# Refining a Binder Against a Cysteine Hydrolase, One Variant at a Time

The target is a cysteine hydrolase from Saccharibacillus, and the sequence shown may be one domain of it.

Target sequence: MGHRQGLLIVDVQNVMFDEQWPVYEGEEVVDRISGLLEQARAAEAPIVFIRHTEEEGPMVEGTEGWQIHEKLTPRPGETILQKTVPDSFHDTGLQSRLQELDVDRLVIVGMQTDYCINATTRRAAELGYRPILASDGHTTIDTDDETAPAIIERHNRELVEADVELRPASEIAF

Starting binder: MSEEERKELKKEITELLEELKKVDPELSRKFKREFVVANMAGEDADEMYEKLIDKIKKALEEQQ

Here is the predicted structure of the unmutated complex.
């Protein structure tokens, strides 16, 4: 079993920040994630970026929309893994990489709350990584039936029942 | 749906969005947002792609 707490940043990519149709409070969430990233870097904690990548669509490799948000630019040597499905562990090498980094506890941030965050956080708990979800470090957009704030609150509540620890970003330390 | 068929649907959506952008850029951006969501929906995505194609085609026809 590993000994370290890592930071997993999921899908914080430019396509989510369209001027007209941005994720809910997207820049505020990015600022909180940036703070955690700076903290993790200062502590030399493990950091992994997940980038959703497609062969066709708005997140094709190399496009502007596919790029990670500029405030979260990965440094040389930091791990970037690509995924094609909601679950960040599925066929990405994430579990192997976390084992190499001696990680047994994951702080998870990113988007979208109801898709990739939900799938990845539940999977992390099932795999024994004792995830901490930053309660204000993930976001999404409205659906036809629910506002983004309601979706975020509901997932925060439901994930606690799935053995996910919930903490505000300001209360997470590396 | 096969992975090849899904890829062709996504390609069609991309092309339709570029056509719509020429005549209604705001609506094209709205449908692009739905495309992003569909790509993240996992097993539910195929139906969302098909519905999105229909929406974009209707919007383009209304420009006639």
């Amino acid at each position: 079993m590993g000994h370290r707490q890592g930071l997993l940043i999921v899908d914080v990519q430019n396509v989510m920040f369209d001027e007209q149709w941005p994720v809910y409070e997207g820049e505020e969430v990015v600022d909180r994630i940036s703070g955690l990233l700076e903290q993790a870097r200062a502590a030399e904690a493990p950091i992994v970026f997940i980038r959703h990548t497609e062969e066709e669509g708005p997140m094709v490799e190399g496009t502007e929309g596919w790029q990670i948000h500029e405030k979260l630019t990965p440094r040389p040597g930091e791990t970037i893994l690509q995924k094609t499905v909601p679950d960040s562990f599925h066929d990405t090498g994430l579990q192997s990489r976390l084992q190499e980094l001696d990680v047994d506890r994951l702080v998870i941030v990113g988007m979208q709350t109801d898709y990739c965050i939900n799938a990845t956080t539940r999977r992390a708990a099932e795999l024994g990584y004792r995830p901490i979800l930053a309660s204000d470090g993930h976001t999404t957009i409205d659906t036809d039936d629910e506002t983004a704030p309601a979706i975020i609150e509901r997932h925060n509540r439901e994930l606690v029942e799935a053995d996910v620890e919930l903490r505000p970003a300001s209360e997470i330390a590396f | 749906m096969s992975e090849e068929e899904r890829k062709e649907l996504k390609k069609e959506i991309t092309e339709l969005l570029e056509e719509l952008k020429k005549v209604d850029p705001e609506l094209s951006r709205k449908f692009k947002r739905e495309f992003v969501v569909a790509n993240m929906a996992g097993e539910d995505a195929d139906e969302m792609y098909e519905k999105l194609i229909d929406k974009i085609k209707k919007a383009l026809e209304e420009q006639q």

Every structure and every binding outcome below is a computed estimate, not a measurement, and would need testing at the bench.

## A41F

Tagged A41F, the binder is now predicted to bind the target far less readily. The comparison here, as throughout, is with the template, meaning the best design so far; at this point that is the starting binder. Position 41 lies on the binder's second helix, where the small Ala41 rests against the target's Tyr115. The model cannot place Phe41 reliably, so its new contacts are unknown. A likely reason for the drop is size: a benzyl group needs far more room than a methyl. The template keeps Ala41.

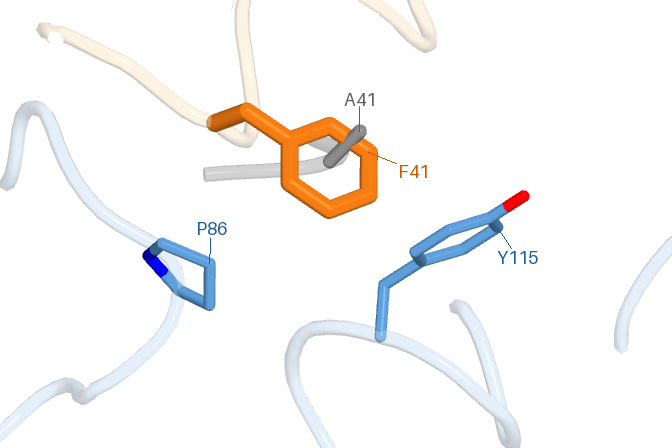
Close-up of A41F near the target's Pro86 and Tyr115, with the old side chain in gray, the new one in orange and the target's residues in blue. Only one of the repeated predictions is pictured each time, with dashes for its possible hydrogen bonds; the text goes by what most predictions agree on, which may be fewer bonds.

## V36F

The computed interface of the V36F variant is likely worse than that of the template. Val36, also on helix 2, nestles among the target's Val15, Met16 and Pro58, a nonpolar patch that suits a compact, greasy side chain. Phe36 is just as greasy but bulkier, and the model finds no dependable position for it. Since the nonpolar character is unchanged, the added size is the more probable problem. Val36 stays in the template.

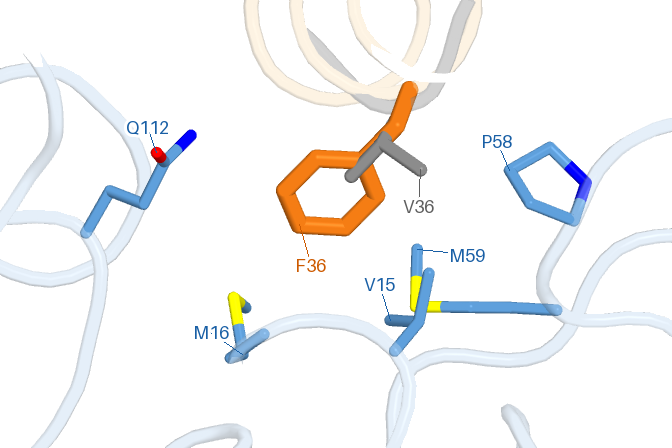
Close-up of V36F near the target's Val15, Met16, Pro58, Met59 and Gln112.

## F35Q and V37W

Introducing F35Q together with V37W is predicted to lower binding to the target. Both positions are on helix 2. In the template, Phe35 covers the target's Gly57 and Pro58, while Val37 touches Tyr115 and Ile141. Gln35 keeps only Pro58. Trp37 reaches further, meeting Met16, Val23, Gln112 and Ile141, but no longer Tyr115. More contacts at position 37 therefore do not translate into a better prediction. Replacing an aromatic ring with a polar side chain at position 35 may contribute, though the pair was modelled together and the blame cannot be divided. Neither mutation is carried forward.

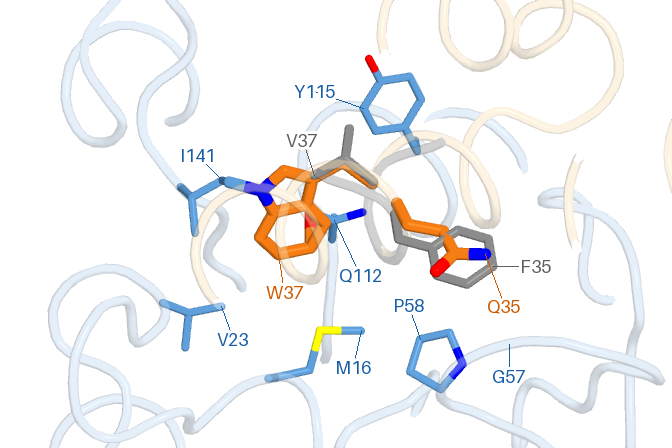
Close-up of F35Q and V37W near the target's Met16, Gly57, Pro58, Gln112, Tyr115 and Ile141.

## K30R and M40Y

Model output for K30R with M40Y: impaired binding to the target. Both residues belong to helix 2. Lys30 lies against the target's Trp21, and Arg30 all but loses that contact despite carrying the same charge. Met40 is the most deeply engaged residue in the template, touching Asp11, Met16, His52, Met59 and Cys116. Tyr40 gives up Asp11 but picks up Gln112 and Tyr115. Elsewhere, the binder's Lys10 gains a salt bridge with the target's Glu54, and Asn39 now touches Pro58. The contact list looks richer in places, yet the prediction falls. Perhaps the rigid ring of tyrosine suits this site less well than methionine's flexible chain, but the weakened Lys30 contact could matter too. The template keeps both original residues.

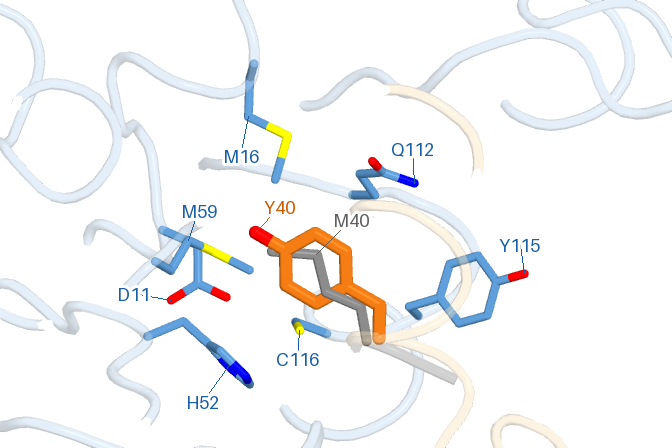
Close-up of M40Y near the target's Asp11, Met16, His52, Met59, Gln112, Tyr115 and Cys116.

## T14R and V37N

T14R and V37N leave the binder, by prediction, a much weaker one. Thr14 sits on helix 1, where it hydrogen-bonds to the target's Glu56; Val37, on helix 2, touches Tyr115 and Ile141. The model places neither Arg14 nor Asn37 with any confidence, so the established contacts at both positions can no longer be counted on. An arginine near a glutamate might sound attractive on charge alone, but it is much larger than threonine, and no salt bridge appears here. Which mutation does more of the harm cannot be told from the pair. Both are dropped.

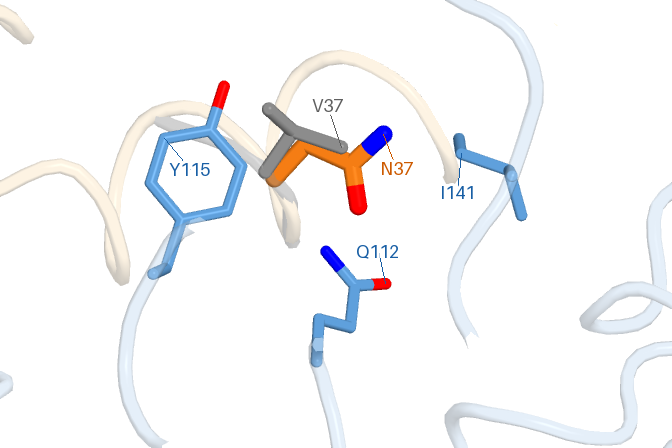
Close-up of V37N near the target's Gln112, Tyr115 and Ile141.

## R29F and M40Y

What happens to predicted binding with R29F and M40Y is that it goes down. On helix 2, Arg29 touches the target's Gln20. Phe29 touches Gln20 and also Asp18, but an aromatic ring cannot offer that acidic residue a positive charge. Tyr40 again trades Asp11 for Gln112 and Tyr115 while holding Met16, His52, Met59 and Cys116. The binder's Ala41 loses its contact with Tyr115. M40Y has now appeared in two weaker variants, each time with a different partner, which is suggestive but does not isolate its effect. The template still has Arg29 and Met40.

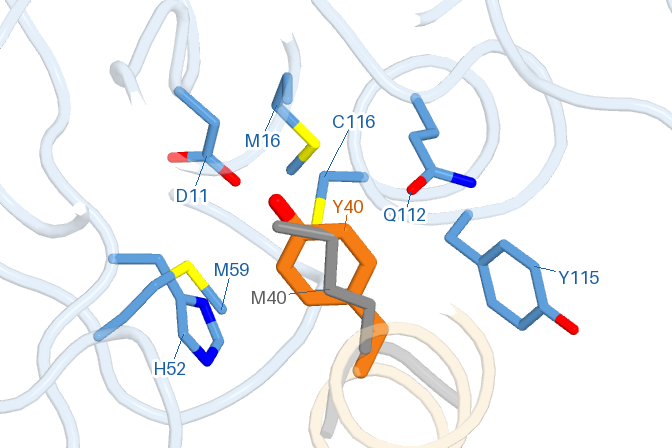
Close-up of M40Y, here combined with R29F, near the target's Asp11, Met16, His52, Met59, Gln112, Tyr115 and Cys116.

## K10H and K11A

Tagged K10H and K11A, the binder is now expected to bind the target less readily. These neighbors on helix 1 both lie against the target's Glu56, in a loop that also holds Glu54 and Glu55. His10 maintains the contact, but the short Ala11 hardly reaches it. Lys32 gains a contact with Pro58, which does not rescue the prediction. A plausible reason is the loss of positive charge beside an acidic loop: alanine has none, and histidine is often neutral. Both lysines remain in the template.

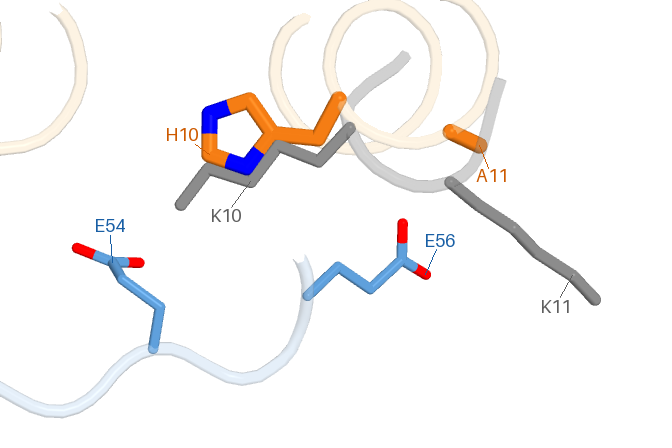
Close-up of K10H and K11A near the target's Glu54 and Glu56.

## K7R and E26R

The computed interface of the variant with K7R and E26R is likely better than that of the template. Lys7, on helix 1, forms a salt bridge with the target's Glu55, and Arg7 preserves it. The larger change in contacts is on helix 2, where Glu26 only grazes Gln20 and Trp21, while Arg26 lies firmly against both. In addition, Lys32 now touches Pro58, and the side chain of Arg33 hydrogen-bonds to Gln112. Swapping a negative charge for a positive one near the target's Asp18 and Glu19 probably helps, although the two mutations were not modelled separately. Both are carried forward, so the template now has Arg7 and Arg26.

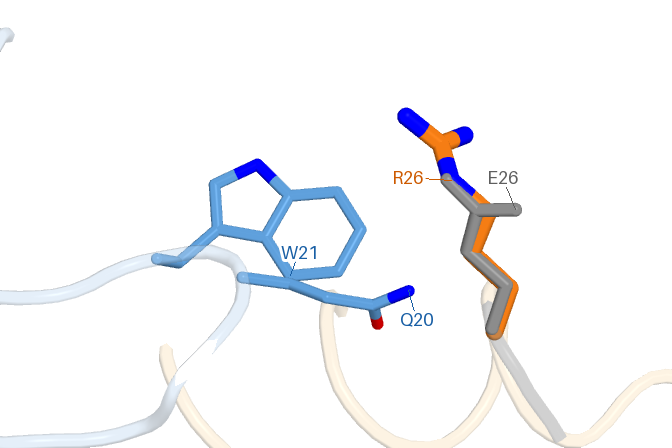
Close-up of E26R near the target's Gln20 and Trp21.

## K10S and K11T

Introducing K10S and K11T is predicted to lower binding to the target by a large margin. Ser10 and Thr11 both still touch Glu56, so contact alone does not account for the fall. What disappears is the positive charge of two lysines beside the acidic loop, the same kind of loss that accompanied K10H and K11A. There are knock-on changes as well: Arg26 loses Gln20 and Arg33 loses Met16, while Arg7 adds a nonpolar-type contact to Glu55 and Met40 reaches Gln112. The template holds on to Lys10 and Lys11.

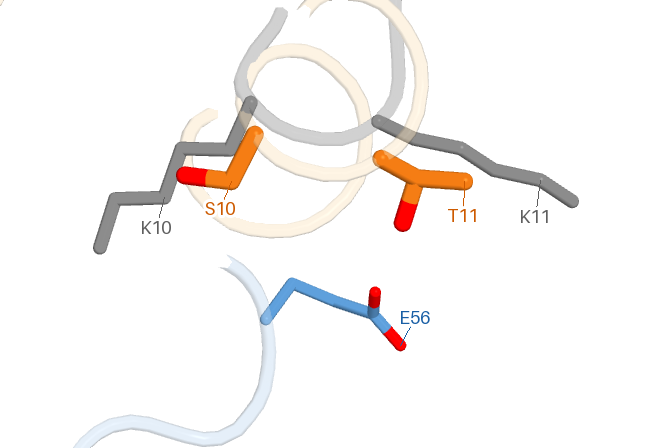
Close-up of K10S and K11T near the target's Glu56.

## K30E

Model output for K30E: strongly impaired binding to the target. This mutation stands alone, so the effect belongs to position 30. Lys30 rests against Trp21, and Glu30 scarcely meets it. Arg33 also loses its contact with Met16 and its hydrogen bond to Gln112, while Arg29 gains Gln20. Charge offers a reasonable explanation, since glutamate brings a negative group toward a stretch of the target that already contains Asp18 and Glu19. Lys30 stays.

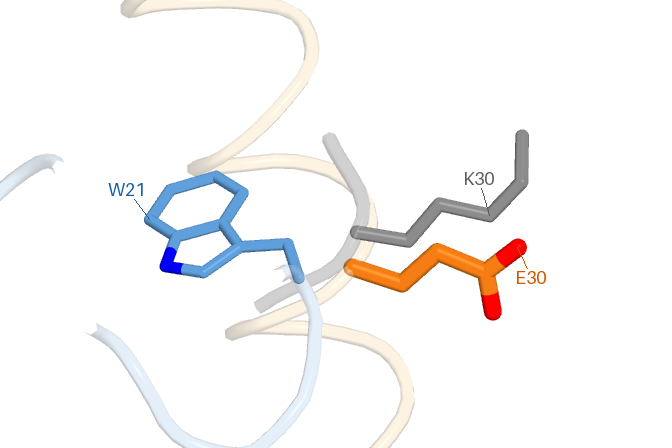
Close-up of K30E near the target's Trp21.

## N39D

N39D leaves the binder, by prediction, a stronger one. Asn39, on helix 2, both touches and hydrogen-bonds to the target's Glu54. Asp39 loses that hydrogen bond and places a negative charge near another, which would normally count against it. Yet it also touches Met59, and the surroundings shift: Lys10 forms a salt bridge with Glu54, Val36 meets Met59, and Met40 meets Gln112. These gains may outweigh the repulsion, but the contacts do not fully explain the result. Asp39 joins the template.

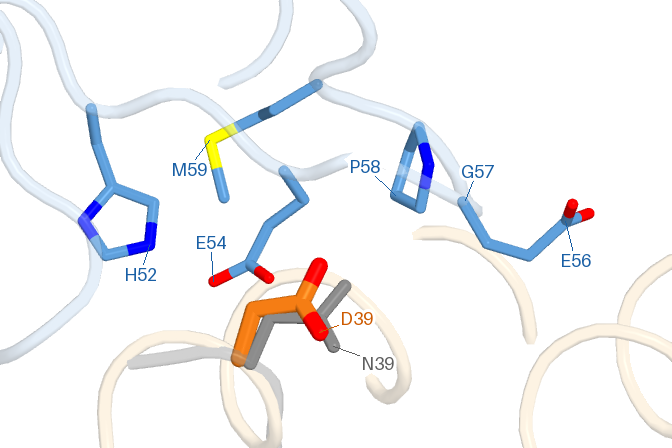
Close-up of N39D near the target's His52, Glu54, Glu56, Gly57, Pro58 and Met59.

## R33M and V37S

What happens to predicted binding with R33M and V37S is that it goes up. Both positions are on helix 2. Arg33 touches Met16, Trp21 and Ile141, and its side chain hydrogen-bonds to Gln112 and to the backbone of Trp21. Met33 gives up both hydrogen bonds but keeps all three contacts, which are with largely nonpolar residues that methionine should suit. Ser37 exchanges Val37's contacts with Tyr115 and Ile141 for a hydrogen bond to Gln112. Nearby, the backbone of Arg26 hydrogen-bonds to Trp21 and Arg29 reaches Asp18, though Glu34 now sits close to the like-charged Asp144. The credit belongs to the pair, and both mutations enter the template.

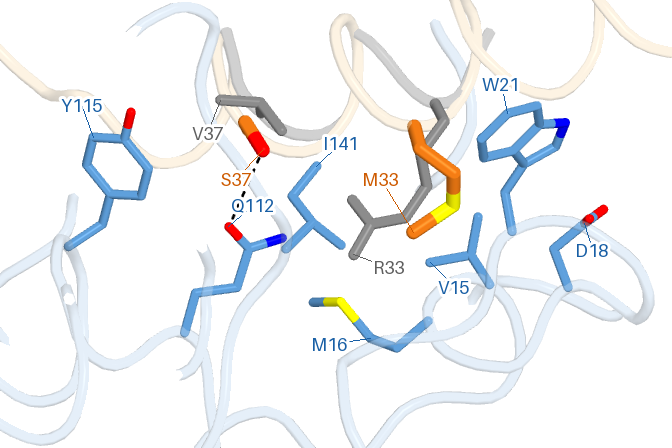
Close-up of R33M and V37S near the target's Val15, Met16, Asp18, Trp21, Gln112, Tyr115 and Ile141.

## K32V

Tagged K32V, the binder is now predicted to bind the target about as before. Lys32, on helix 2, touches Pro58, and Val32 does the same. A nonpolar side chain is a natural partner for proline, but lysine's long hydrocarbon chain can evidently serve here too, at least in the model. With no clear gain, the template keeps Lys32.

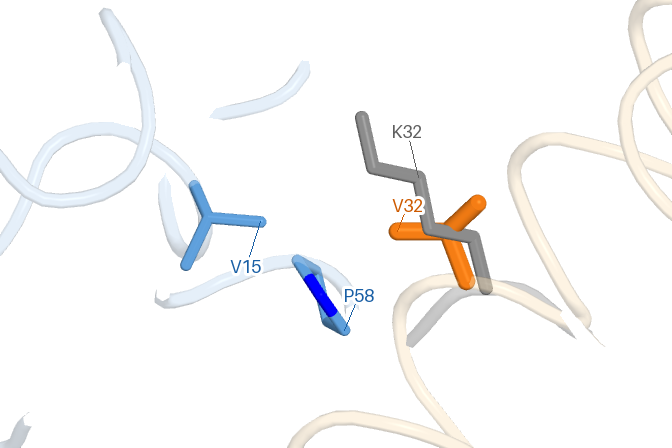
Close-up of K32V near the target's Val15 and Pro58.

## R6K and E50K

The computed interface of the variant with R6K and E50K is likely equal to that of the template. Position 6 on helix 1 and position 50 on helix 3 have no lasting contact with the target before or after the change. Small shifts occur elsewhere: Met33 gains Asp18, Lys11 loses Glu56 and Arg26 loses Gln20. Distance from the target is the simplest reason for the flat result. The template is unchanged.

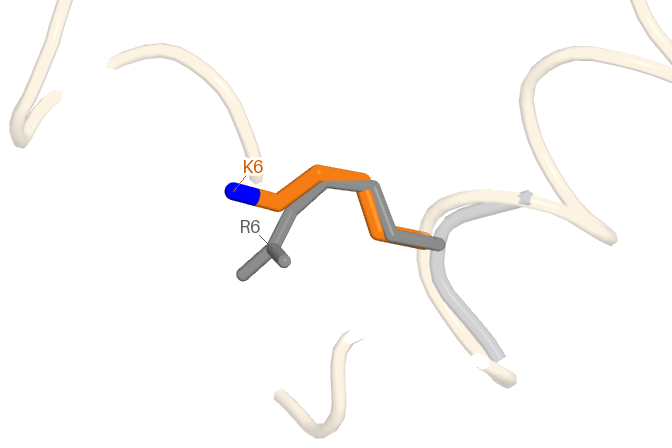
Close-up of R6K, with no target residue close enough to be drawn.

## S2T

Introducing S2T is predicted to leave binding to the target essentially intact. Residue 2 lies in the loop leading into helix 1, and neither Ser2 nor Thr2 holds a contact with the target. The two side chains are also chemically similar, differing by one methyl group. Ser2 remains.

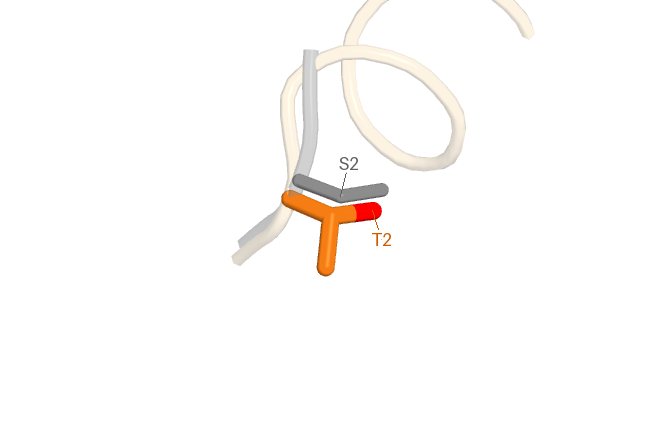
Close-up of S2T, with no target residue close enough to be drawn.

## K32V and D44K

Model output for K32V with D44K: practically unaltered binding to the target. Val32 touches Pro58 just as Lys32 does, matching its behavior when modelled alone. Position 44, on helix 3, makes no lasting contact as either Asp or Lys, so even a full charge reversal there has little visible effect. Neither mutation is adopted.

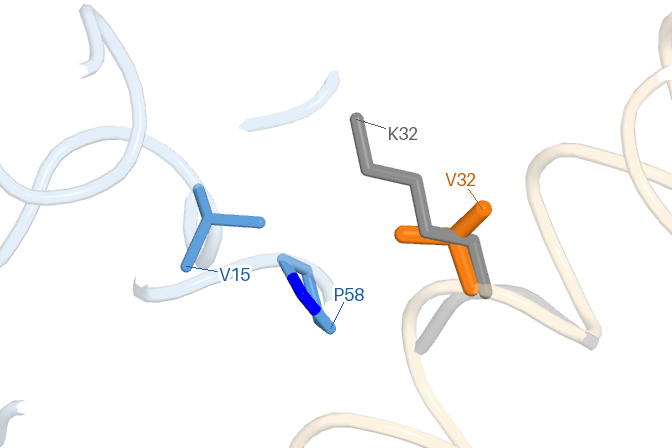
Close-up of K32V, here combined with D44K, near the target's Val15 and Pro58.

## A41M

A41M leaves the binder, by prediction, a weaker one. Met41 still touches Tyr115, as Ala41 does, so the contact list does not show what is lost. Taken with A41F, the result suggests that larger side chains are poorly accommodated here, even a flexible one. Ala41 stays in the template.

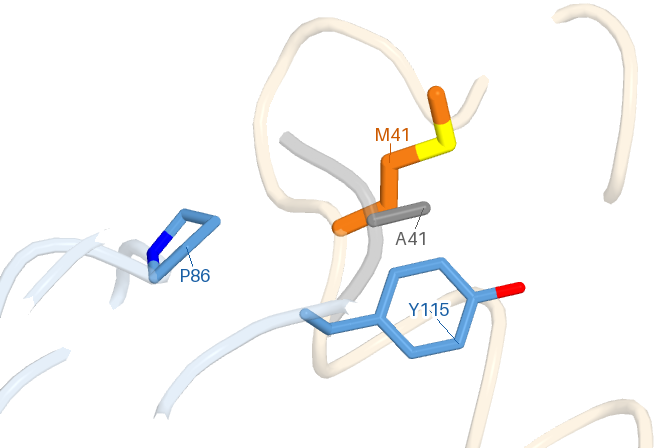
Close-up of A41M near the target's Pro86 and Tyr115.

## The best design overall

The best design is the template as it stands after R33M and V37S. It carries K7R, E26R, R33M, V37S and N39D, and is predicted to bind far better than the starting binder.

Final binder: MSEEERRELKKEITELLEELKKVDPRLSRKFKMEFVSADMAGEDADEMYEKLIDKIKKALEEQQ

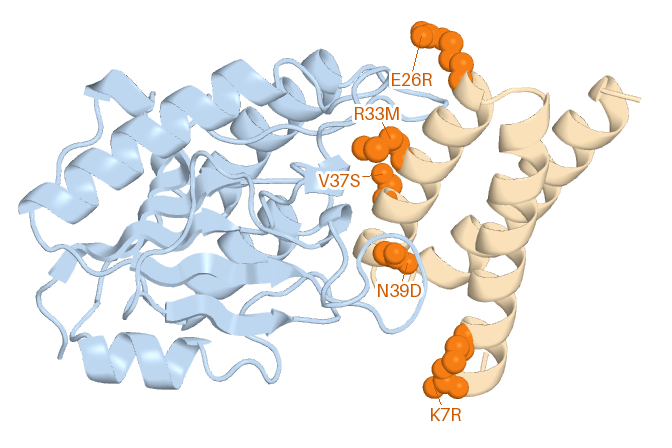
The whole final complex, with the target in pale blue, the binder in pale orange, and the side chains that differ from the start as orange spheres.

## What this target wants from a binder

The predictions favor positive charge on helix 1, facing the target's acidic loop at Glu54, Glu55 and Glu56. Position 7 works as Arg in the final design, where it pairs with Glu55, and Lys10 and Lys11 are best left alone: both variants that replaced them together were weaker. Thr14 supplies a hydrogen bond to Glu56 and is also worth keeping, though its only replacement was tested alongside another mutation.

At the start of helix 2, the predictions again favor positive charge, this time near Asp18, Gln20 and Trp21. Lys30 has the clearest support, because K30E alone was strongly unfavorable. Arg26 and Arg29 fit the same pattern, with less certainty since their mutations came in pairs.

Further along helix 2, fit matters as much as greasiness. Position 36 favors a compact nonpolar residue such as valine, and position 41 favors alanine over anything larger tried. Met40 fills a pocket lined by Met16, His52, Met59 and Cys116, and tyrosine is a doubtful substitute. Phe35 is a sensible cover for Gly57 and Pro58. Methionine at 33 and serine at 37 work as a pair, the serine bonding to Gln112. Asp39 is favored despite its nearness to Glu54, a reminder that a simple charge rule can fail locally.

What to avoid, then, is negative charge near Trp21, loss of the lysines facing the acidic loop, and extra bulk at positions 36 and 41. Changes at positions 2, 6, 44 and 50, which lie away from the target, are predicted to matter little, and position 32 tolerates either lysine or valine.